User: The target is a TonB C-terminal domain-containing protein from Polaribacter.

Target sequence: MKKLSIVLVISLMTVFSSFANNNDDKVKEEVNNKLRNKIENLLGDYQNILDNSEEKTSVKFLINRKGEIIVLSVNTNKQNIANYIKTKLNYKRTAIKNVKFLKAYTLPIKFVKE

Starting antibody Fv, with each chain numbered sequentially: VH: QVQLVQSGAEVKKPGSSVKVSCRASGGTSSNLDVSWVRQAPGQGLEWMGGISSSLDITHYAQKFQGRVTITADASTSTAYMELSSLRSEDTAVYYCARREDDSGPGDSFPWDELDYWGQGTLVTVSS VL: AIRMTQSPSSVSASVGDRVTITCRASQSIRILLAWYQQKPGKAPKLLIYSASALQSGVPSRFSGSGSGTDFTLTISSLQPEDFATYYCQQYYFGPPTFGPGTKVDIK

Backbone model:
Amino acid sequence: MKKLSIVLVISLMTVFSSFANNNDDKVKEEVNNKLRNKIENLLGDYQNILDNSEEKTSVKFLINRKGEIIVLSVNTNKQNIANYIKTKLNYKRTAIKNVKFLKAYTLPIKFVKE
Amino acid sequence: QVQLVQSGAEVKKPGSSVKVSCRASGGTSSNLDVSWVRQAPGQGLEWMGGISSSLDITHYAQKFQGRVTITADASTSTAYMELSSLRSEDTAVYYCARREDDSGPGDSFPWDELDYWGQGTLVTVSS
Amino acid sequence: AIRMTQSPSSVSASVGDRVTITCRASQSIRILLAWYQQKPGKAPKLLIYSASALQSGVPSRFSGSGSGTDFTLTISSLQPEDFATYYCQQYYFGPPTFGPGTKVDIK
């Protein structure tokens, strides 16, 4: 079984500046987690594109008003890595309620060899 | 609502350095991601560089490479921009700015669209 | 770096006028363009992101359009508080770059 390890440089320092319960913040966090999970699943098994080491990159994307992932750029000079990410993500429907449209995000991606 | 509060105006001599601070408050995110943008008198806006503590990235505009250092101290929610070897052409208002941190499926880069701006710090370089 | 130009450099207009400002990029930036308003002595304020998305709290008389290399900002009915300098900014590739600004003055 090959381990898929896609994510991760979110260094969250937890600063609690508000003690009020905020339903909008809970909805936003849930949507973001669902979208992150969707992207991870779409990227799938990437081992064949790795030469002999891990690859660190990032993808800039937004969700269009149809709910589709639009890949805007991939931060790598390796064309095969960029094409893999574009092929797996571009125009894929998220089917996630309450997603924020037209806001661009940059998702760090770490492809781990093994 | 996030507020960005910068250190006060400074008068500097050529050849010296200046370090401008930018303190973030009022937000719910612990991420300290900011861009630094300057504006010389009567001129437009010029991006200098930015830091994303969540992505562990610091990036500088080529024009300032080697003279600018951008850092962040998450424990005090404060970012810093230090510009060395000052010239009279460095006289400008220096802004820190950041995108709203939506905690999206990835992080927003601080050099994307800039929702929040500090009040600006006038740095005057004169002999 | 991607060069941004703006047209006109200045415009004189009256309250109630429709004002249109153009921004051009030296290469395609898809829709990753922001518009800012800046009043003298103040920090810029974000109006529009992703070419056409209105920032929260910005009056609906502001609108943006365009994709690729050509973009417009439109103020449908100019108000006294809209006299300011307007900047576009690309954030598609490389270091973000600003246009030179368009000053909107009272006629």
């Amino acid at each position: 079984m090959k381990k898929l390890s896609i994510v991760l440089v979110i260094s969250l320092m937890t600063v609690f500046s508000s003690f009020a319960n905020n339903n909008d913040d809970k909805v936003k966090e849930e949507v973001n987690n669902k979208l992150r999970n969707k992207i991870e699943n779409l990227l799938g098994d990437y081992q064949n594109i790795l030469d002999n080491s891990e690859e660190k990159t990032s993808v800039k994307f937004l969700i269009n008003r149809k709910g589709e992932i639009i890949v805007l750029s991939v931060n790598t000079n390796k064309q095969n890595i960029a094409n893999y990410i574009k092929t797996k993500l571009n125009y894929k429907r998220t089917a996630i309620k309450n997603v924020k449209f037209l806001k661009a995000y940059t998702l760090p991606i770490k492809f781990v060899k093994e | 609502q996030v507020q960005l509060v910068q250190s006060g105006a400074e008068v500097k001599k050529p050849g010296s350095s200046v370090k401008v601070s930018c303190r973030a408050s009022g937000g719910t995110s612990s991420n300290l991601d900011v861009s630094w943008v300057r504006q010389a008198p009567g001129q437009g806006l010029e991006w200098m560089g930015g830091i994303s503590s969540s992505l562990d990235i610091t990036h500088y505009a080529q024009k300032f490479q080697g003279r600018v250092t951008i850092t962040a101290d998450a424990s005090t929610s404060t970012a810093y921009m230090e510009l060395s070897s000052l010239r009279s052409e460095d006289t400008a208002v220096y802004y820190c700015a950041r995108r709203e941190d939506d905690s999206g499926p990835g992080d927003s880069f601080p050099w994307d669209e800039l929702d929040y701006w500090g009040q600006g710090t006038l740095v005057t370089v004169s002999s | 770096a991607i060069r941004m130009t703006q047209s006109p450099s200045s415009v004189s207009a009256s309250v109630g006028d429709r004002v249109t400002i153009t921004c051009r990029a030296s290469q395609s930036i898809r829709i990753l363009l922001a518009w800012y308003q800046q009043k003298p002595g103040k920090a810029p304020k974000l109006l529009i992101y992703s070419a056409s998305a209105l920032q929260s709290g910005v009056p609906s008389r502001f609108s943006g359009s365009g994709s690729g290399t050509d973009f417009t900002l439109t103020i449908s009915s100019l108000q006294p508080e809209d006299f300011a300098t307007y900047y576009c900014q690309q954030y598609y590739f490389g270091p973000p770059t600003f246009g030179p600004g368009t000053k909107v003055d009272i006629k």

Advisor: All structures and outcomes here are computed rather than measured, so they may be mistaken.

User: What happens with heavy-chain glycine 104 to aspartate, glycine 106 to valine and glutamate 113 to threonine?

Advisor: This trial ranks worse than the start. Within CDR-H3, Gly104's backbone originally hydrogen-bonds to target Arg36, Gly106 makes little contact, and Glu113 forms a salt bridge with target Lys103. Threonine cannot supply that charge, but the variant has no reliable placement, leaving the cause open.

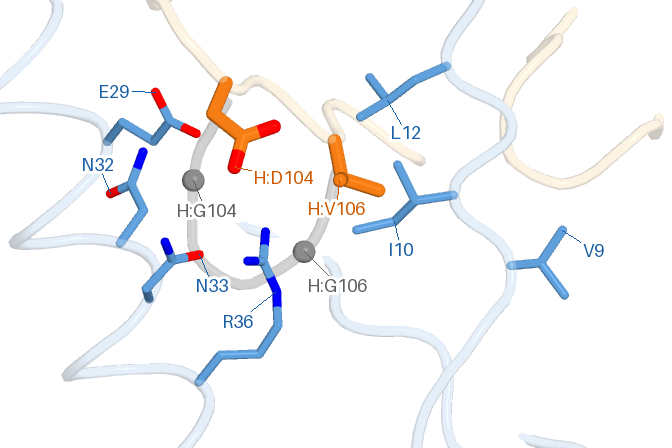
Heavy-chain glycine 104 to aspartate and glycine 106 to valine are overlaid on the earlier pose, old side chains gray and new orange, with target Asn32 and Arg36 in blue. In every panel, a dashed line is a polar contact in that particular model; the text goes by what most predictions agree on, which may be fewer bonds.

User: And heavy-chain serine 103 to arginine with aspartate 107 to glutamate?

Advisor: The pair scores below the start, which remains the current lead. The original residues hydrogen-bond through their backbones to target Asn32 and Thr106, respectively. The new complex is too uncertain to show what the longer side chains do.

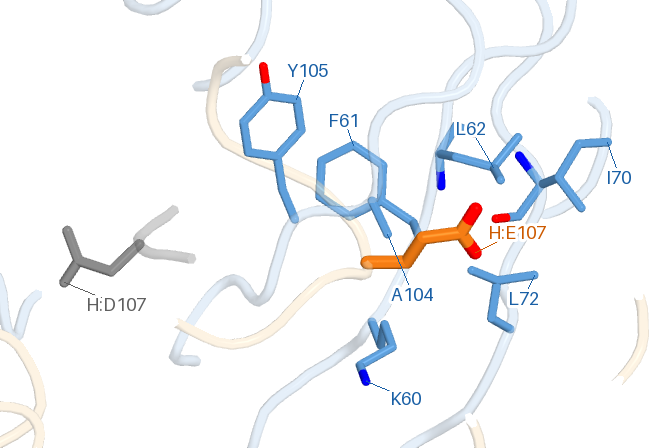
Heavy-chain aspartate 107 to glutamate is overlaid on the earlier pose, with target Lys60 and Tyr105.

User: What about heavy-chain aspartate 107 to alanine?

Advisor: The modelled interface improves, and this becomes the current lead. The backbone-to-backbone hydrogen bond with target Thr106, a strand residue, survives, so it needs no carboxylate. That unchanged contact doesn't explain the gain.

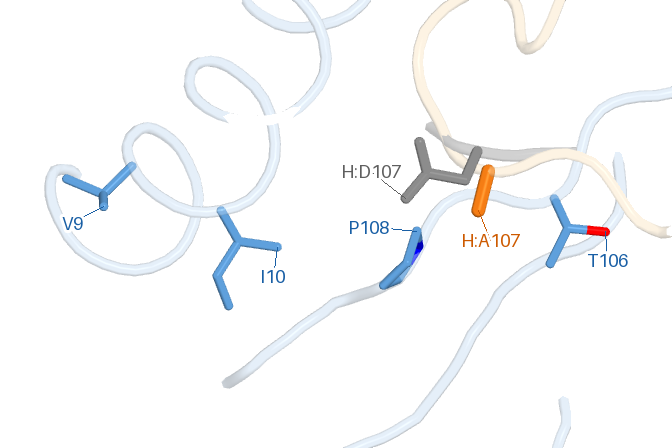
Heavy-chain aspartate 107 to alanine appears with target Thr106 and Pro108.

User: How do heavy-chain threonine 28 to tryptophan and aspartate 102 to methionine fare with light-chain serine 50 to isoleucine?

Advisor: Together they are predicted to be harmful. Heavy-chain position 28 still only grazes the target, while Met102 trades a hydrogen bond to target Tyr105 for packing. Light-chain Ile50, lacking a hydroxyl, loses the hydrogen bond to target Leu102's backbone. Lost polar contacts may matter, though the binder also shifts.

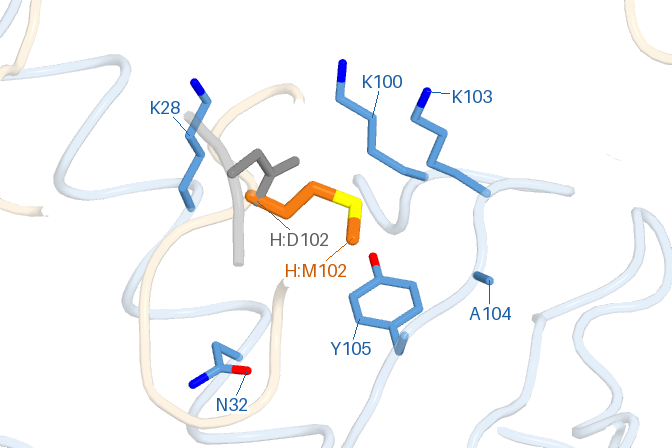
Heavy-chain aspartate 102 to methionine appears with target Lys100, Lys103 and Tyr105.

User: What does heavy-chain glycine 106 to isoleucine do?

Advisor: It ranks worse than the current lead. Isoleucine adds packing against target Leu35 and Tyr105, but heavy-chain Pro105 loses its backbone hydrogen bond to target Arg36. In this setting, the packing may not repay the disturbance.

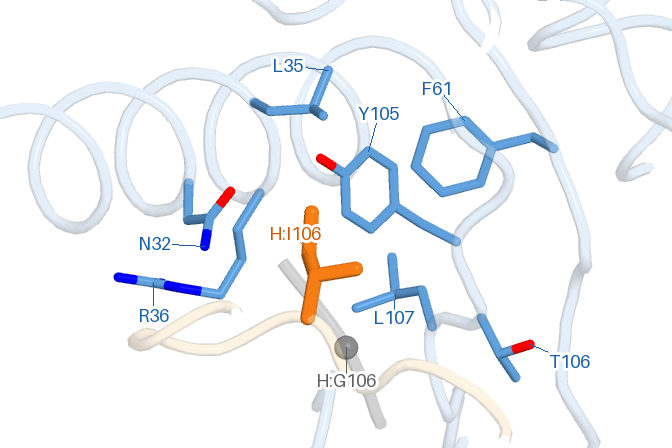
Heavy-chain glycine 106 to isoleucine is drawn with target Leu35 and Tyr105.

User: Suppose heavy-chain glycine 106 to isoleucine comes with alanine 107 to tyrosine?

Advisor: That scores below the current lead too. Heavy-chain Ile106 nestles against target Leu35, Phe61, Tyr105 and Leu107, while heavy-chain Tyr107 keeps the backbone bond and reaches target Pro108. However, heavy-chain Pro105 gives up target Leu35, Phe61 and the Arg36 bond, suggesting that neighbours compete for one hydrophobic patch.

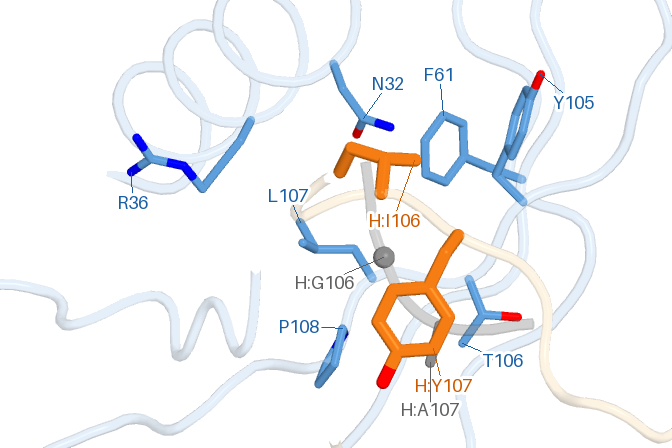
Heavy-chain glycine 106 to isoleucine and alanine 107 to tyrosine appear with target Phe61 and Pro108.

User: And heavy-chain arginine 99 to asparagine?

Advisor: The variant is predicted to bind more weakly. Asparagine hydrogen-bonds to target Lys103 and removes a positive charge beside it. Yet arginine rests against that lysine and bonds to target Ala104's backbone, contacts apparently worth more in this loop.

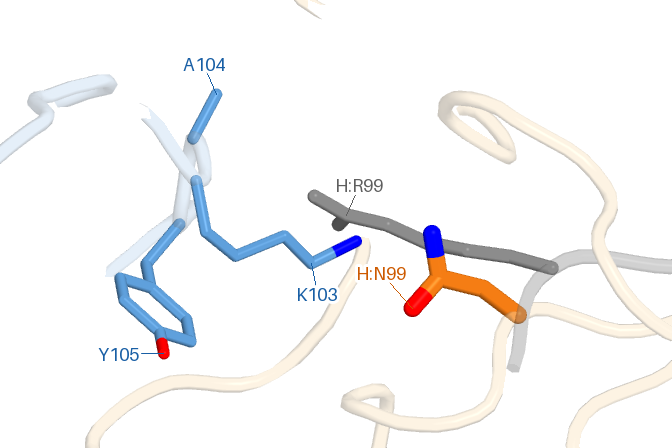
Heavy-chain arginine 99 to asparagine is shown with target Lys103 and Ala104.

User: What about heavy-chain threonine 28 to isoleucine?

Advisor: It is predicted to be harmless, ranking about level, and isn't kept. In CDR-H1, threonine only brushes target Phe19 and Asp25, and isoleucine finds no lasting contact.

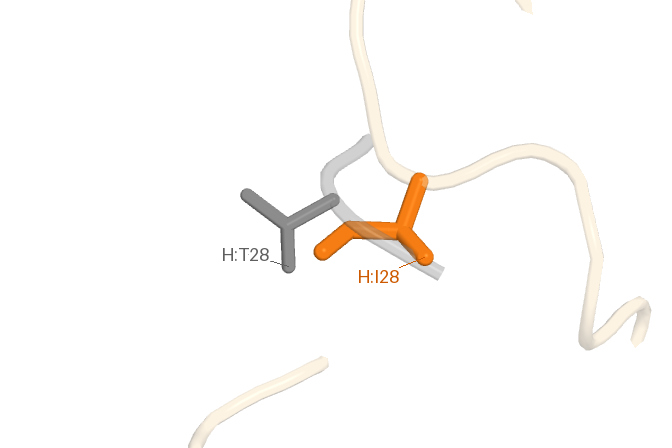
Heavy-chain threonine 28 to isoleucine is shown with the old binder overlaid on the new pose.

User: How about heavy-chain arginine 99 to asparagine with proline 105 to glycine?

Advisor: The modelled interface deteriorates. Heavy-chain Asn99 again bonds to target Lys103, but glycine replaces none of proline's packing against target Leu35, Arg36, Phe61 and Tyr105, and the binder moves. Removing the ring plausibly uncovers the patch and loosens the loop.

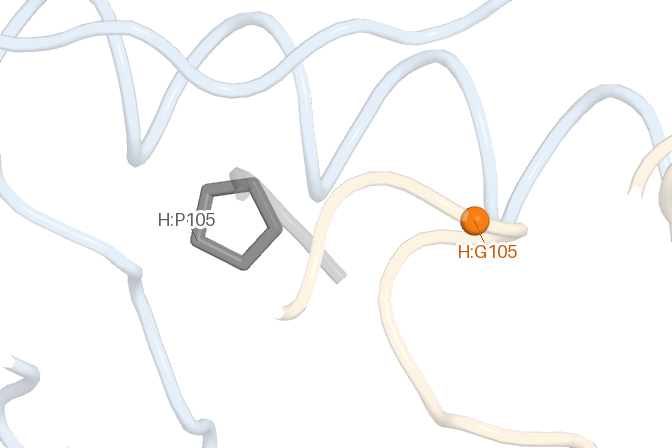
Heavy-chain proline 105 to glycine is shown with the old binder overlaid on the new pose.

User: What if heavy-chain glycine 106 to isoleucine and alanine 107 to tyrosine join light-chain alanine 53 to valine?

Advisor: This trial scores about level with the current lead, which stays. In a shifted pose, heavy-chain Ile106 takes over the hydrophobic patch and Tyr107 meets target Leu12 and Phe16. Light-chain Val53, like alanine, touches target Leu102. Since the heavy-chain pair alone ranks worse, valine seems to compensate.

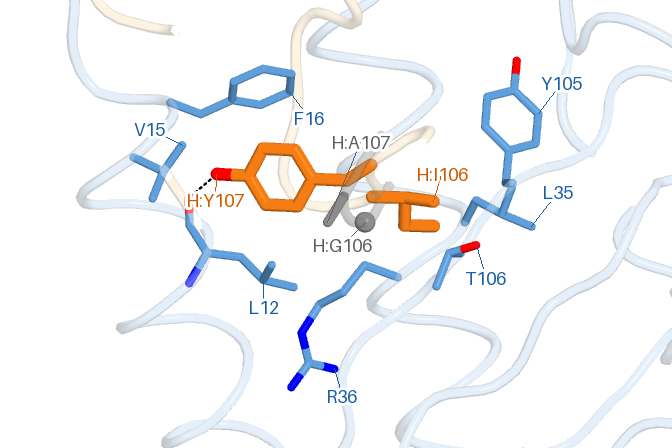
Heavy-chain glycine 106 to isoleucine and alanine 107 to tyrosine appear with target Leu12, Phe16 and Leu35.

User: And heavy-chain glycine 106 to serine with light-chain leucine 32 to arginine?

Advisor: They rank far worse, with no dependable pose. Light-chain Leu32, in CDR-L1, lies against target Lys60 and Leu72, so arginine might bring repulsion and spoil a nonpolar contact. Its effect can't be separated from serine's.

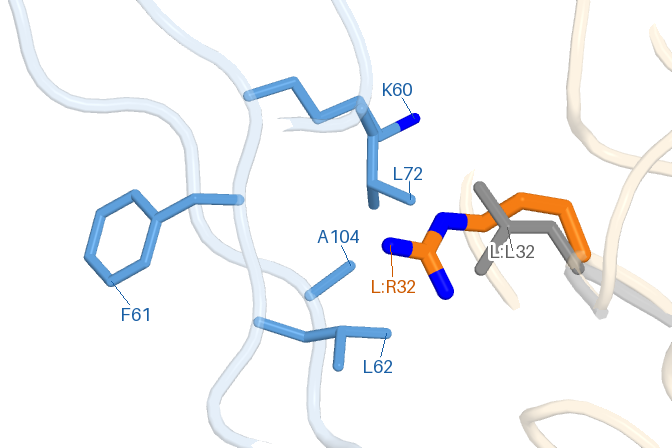
Light-chain leucine 32 to arginine is overlaid on the earlier pose, with target Lys60 and Leu72.

User: What comes of heavy-chain proline 105 to lysine with glutamate 113 to aspartate?

Advisor: The design is predicted to bind much more weakly, and its placement is unresolved. Lysine would put charge on the hydrophobic patch, while the shorter aspartate might miss glutamate's salt bridge to target Lys103.

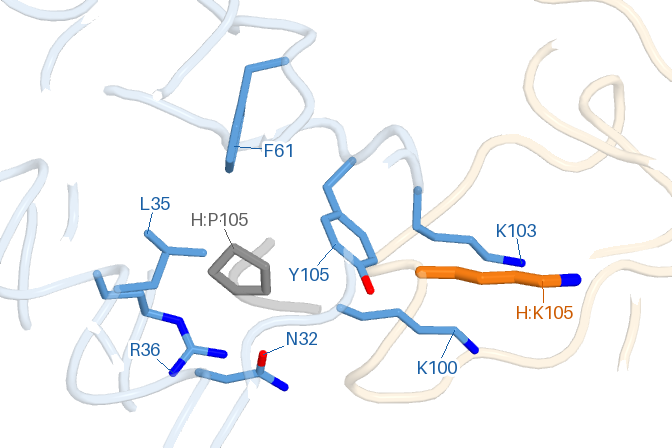
Heavy-chain proline 105 to lysine is overlaid on the earlier pose, with target Leu35, Arg36 and Phe61.

User: How about heavy-chain aspartate 102 to proline, phenylalanine 109 to tryptophan and aspartate 112 to glutamate?

Advisor: The combination scores below the current lead. Tryptophan keeps the packing against target Thr106 and adds a hydrogen bond. But proline drops the hydrogen bond to target Tyr105, and glutamate loses the salt bridge to target Lys60, suggesting that geometry matters alongside charge.

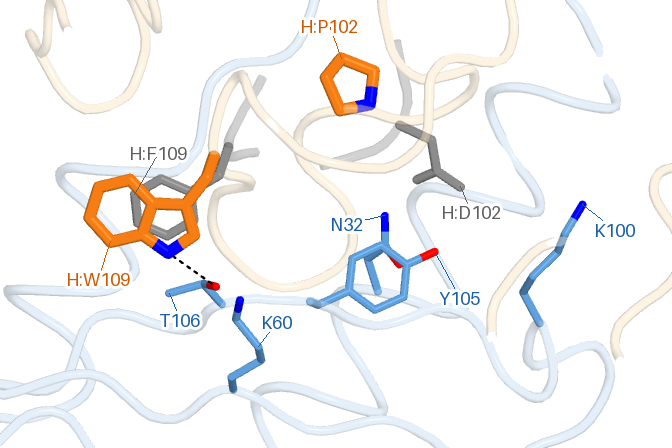
Heavy-chain phenylalanine 109 to tryptophan and aspartate 102 to proline appear with target Tyr105 and Thr106.

User: And light-chain alanine 53 to valine with tyrosine 92 to phenylalanine?

Advisor: The pair is predicted to be helpful, and both swaps enter the current lead. In CDR-L2, valine maintains contact with target Leu102. In CDR-L3, phenylalanine settles against target Leu72, which tyrosine only skims. Heavy-chain Ser54 also gains contact with target Met13. More hydrophobic side chains probably suit these leucines.

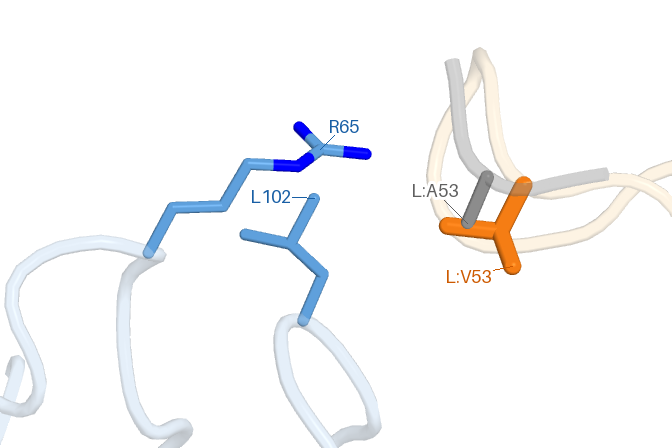
Light-chain alanine 53 to valine is drawn with target Arg65 and Leu102.

User: What does heavy-chain proline 105 to arginine do?

Advisor: The modelled interface deteriorates sharply, leaving no trustworthy pose. Proline covers target Leu35, Phe61 and Tyr105, and its backbone bonds to target Arg36. Trials with glycine and lysine here also rank worse, so its compact, rigid, nonpolar ring seems important.

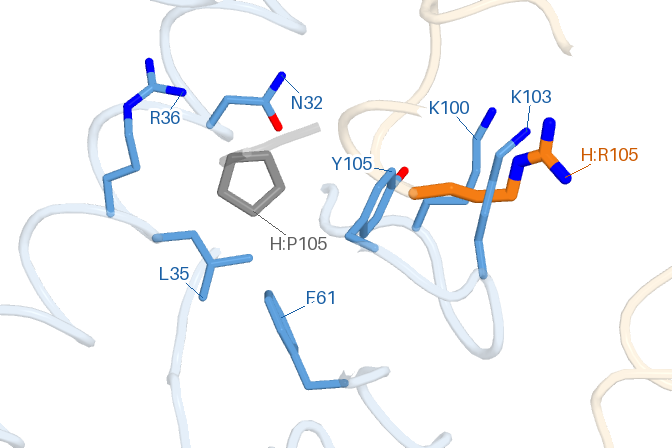
Heavy-chain proline 105 to arginine is overlaid on the earlier pose, with target Leu35, Arg36 and Phe61.

User: What about heavy-chain arginine 99 to asparagine, glycine 106 to isoleucine and alanine 107 to tyrosine together?

Advisor: They rank better, giving a new current lead. Asparagine hydrogen-bonds to target Lys103 without arginine's like charge. Isoleucine fills the hydrophobic patch, its backbone bonding to target Asn32, and tyrosine adds packing against target Thr106 and Pro108. As the pose shifts, heavy-chain Asp101 gains a salt bridge to target Lys100, while heavy-chain Glu100 loses one to target Lys103. These swaps rank worse in smaller sets, so their value probably depends on one another, the light-chain changes, or both.

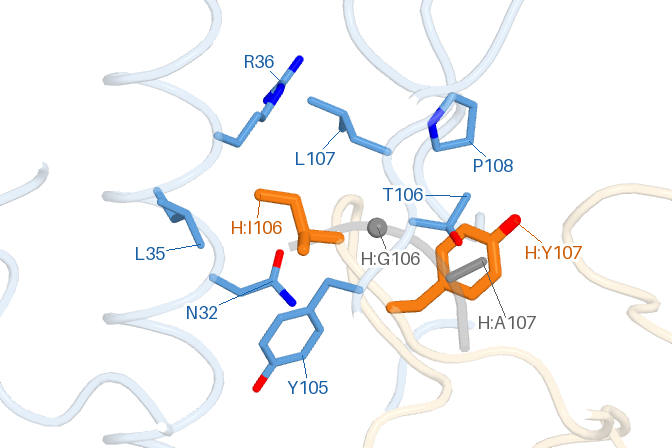
Heavy-chain glycine 106 to isoleucine and alanine 107 to tyrosine appear with target Leu35, Thr106 and Pro108.

User: And heavy-chain asparagine 99 to tryptophan with light-chain tyrosine 91 to serine?

Advisor: This scores far below the current lead. Serine preserves the backbone bond to target Lys60, but tryptophan replaces the hydrogen bond to target Lys103 with packing. The binder shifts, and heavy-chain Asp101 loses its salt bridge to that lysine. Tryptophan may crowd this polar site, though losing the tyrosine ring could contribute.

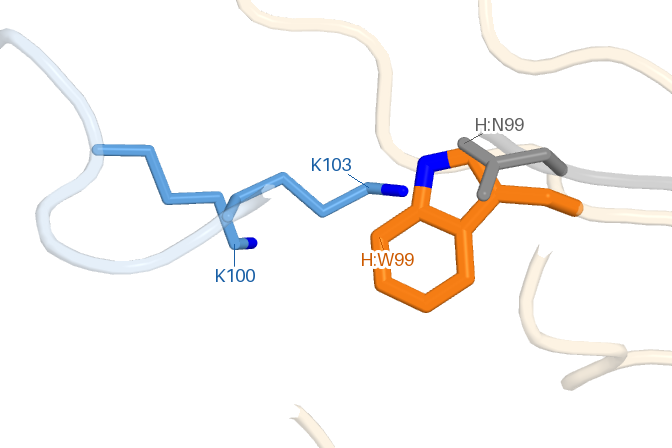
Heavy-chain asparagine 99 to tryptophan is shown with target Lys100 and Lys103.

User: Which design is best overall?

Advisor: The one carrying heavy-chain Asn99, Ile106 and Tyr107 with light-chain Val53 and Phe92. It ranks far better than the start, with a confidently predicted interface.

Its sequence: VH: QVQLVQSGAEVKKPGSSVKVSCRASGGTSSNLDVSWVRQAPGQGLEWMGGISSSLDITHYAQKFQGRVTITADASTSTAYMELSSLRSEDTAVYYCARNEDDSGPIYSFPWDELDYWGQGTLVTVSS VL: AIRMTQSPSSVSASVGDRVTITCRASQSIRILLAWYQQKPGKAPKLLIYSASVLQSGVPSRFSGSGSGTDFTLTISSLQPEDFATYYCQQYFFGPPTFGPGTKVDIK

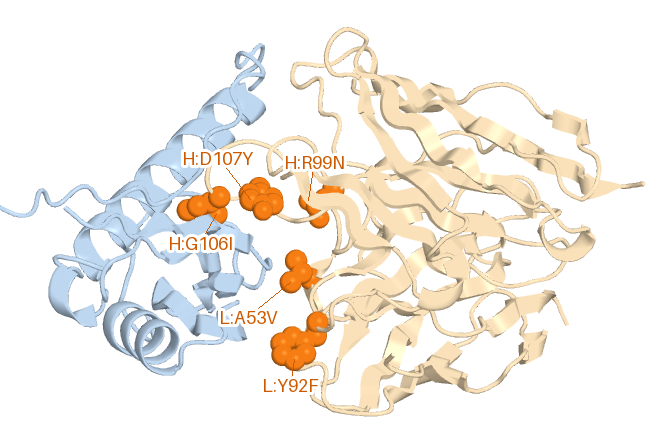
The whole final complex shows the target in pale blue, the binder in pale orange and side chains that differ from the start as orange spheres.

User: What does this target want from a binder?

Advisor: The predictions favor a CDR-H3 that covers target Leu35, Phe61, Tyr105 and Leu107 with nonpolar side chains, here heavy-chain Ile106 beside a retained Pro105. Heavy-chain position 107 supplies a backbone bond to target Thr106, with aromatic packing from heavy-chain Tyr107 and Phe109.

Around that core, they favor acidic or small polar partners for lysines: heavy-chain Asp101 for target Lys28, Lys100 and Lys103, heavy-chain Asp112 for target Lys60, and heavy-chain Glu113 and Asn99 for target Lys103. Hydrophobic light-chain residues 31, 32, 53 and 92 cover target Leu62, Leu72 and Leu102.

They disfavor replacing heavy-chain Pro105, especially with a positive residue. Less certainly, because those swaps come in groups, they disfavor arginine at light-chain 32, tryptophan at heavy-chain 99, and resizing the acids at heavy-chain 112 and 113. The swaps to heavy-chain Asn99, Ile106 and Tyr107 are favored as a set, alongside the light-chain changes.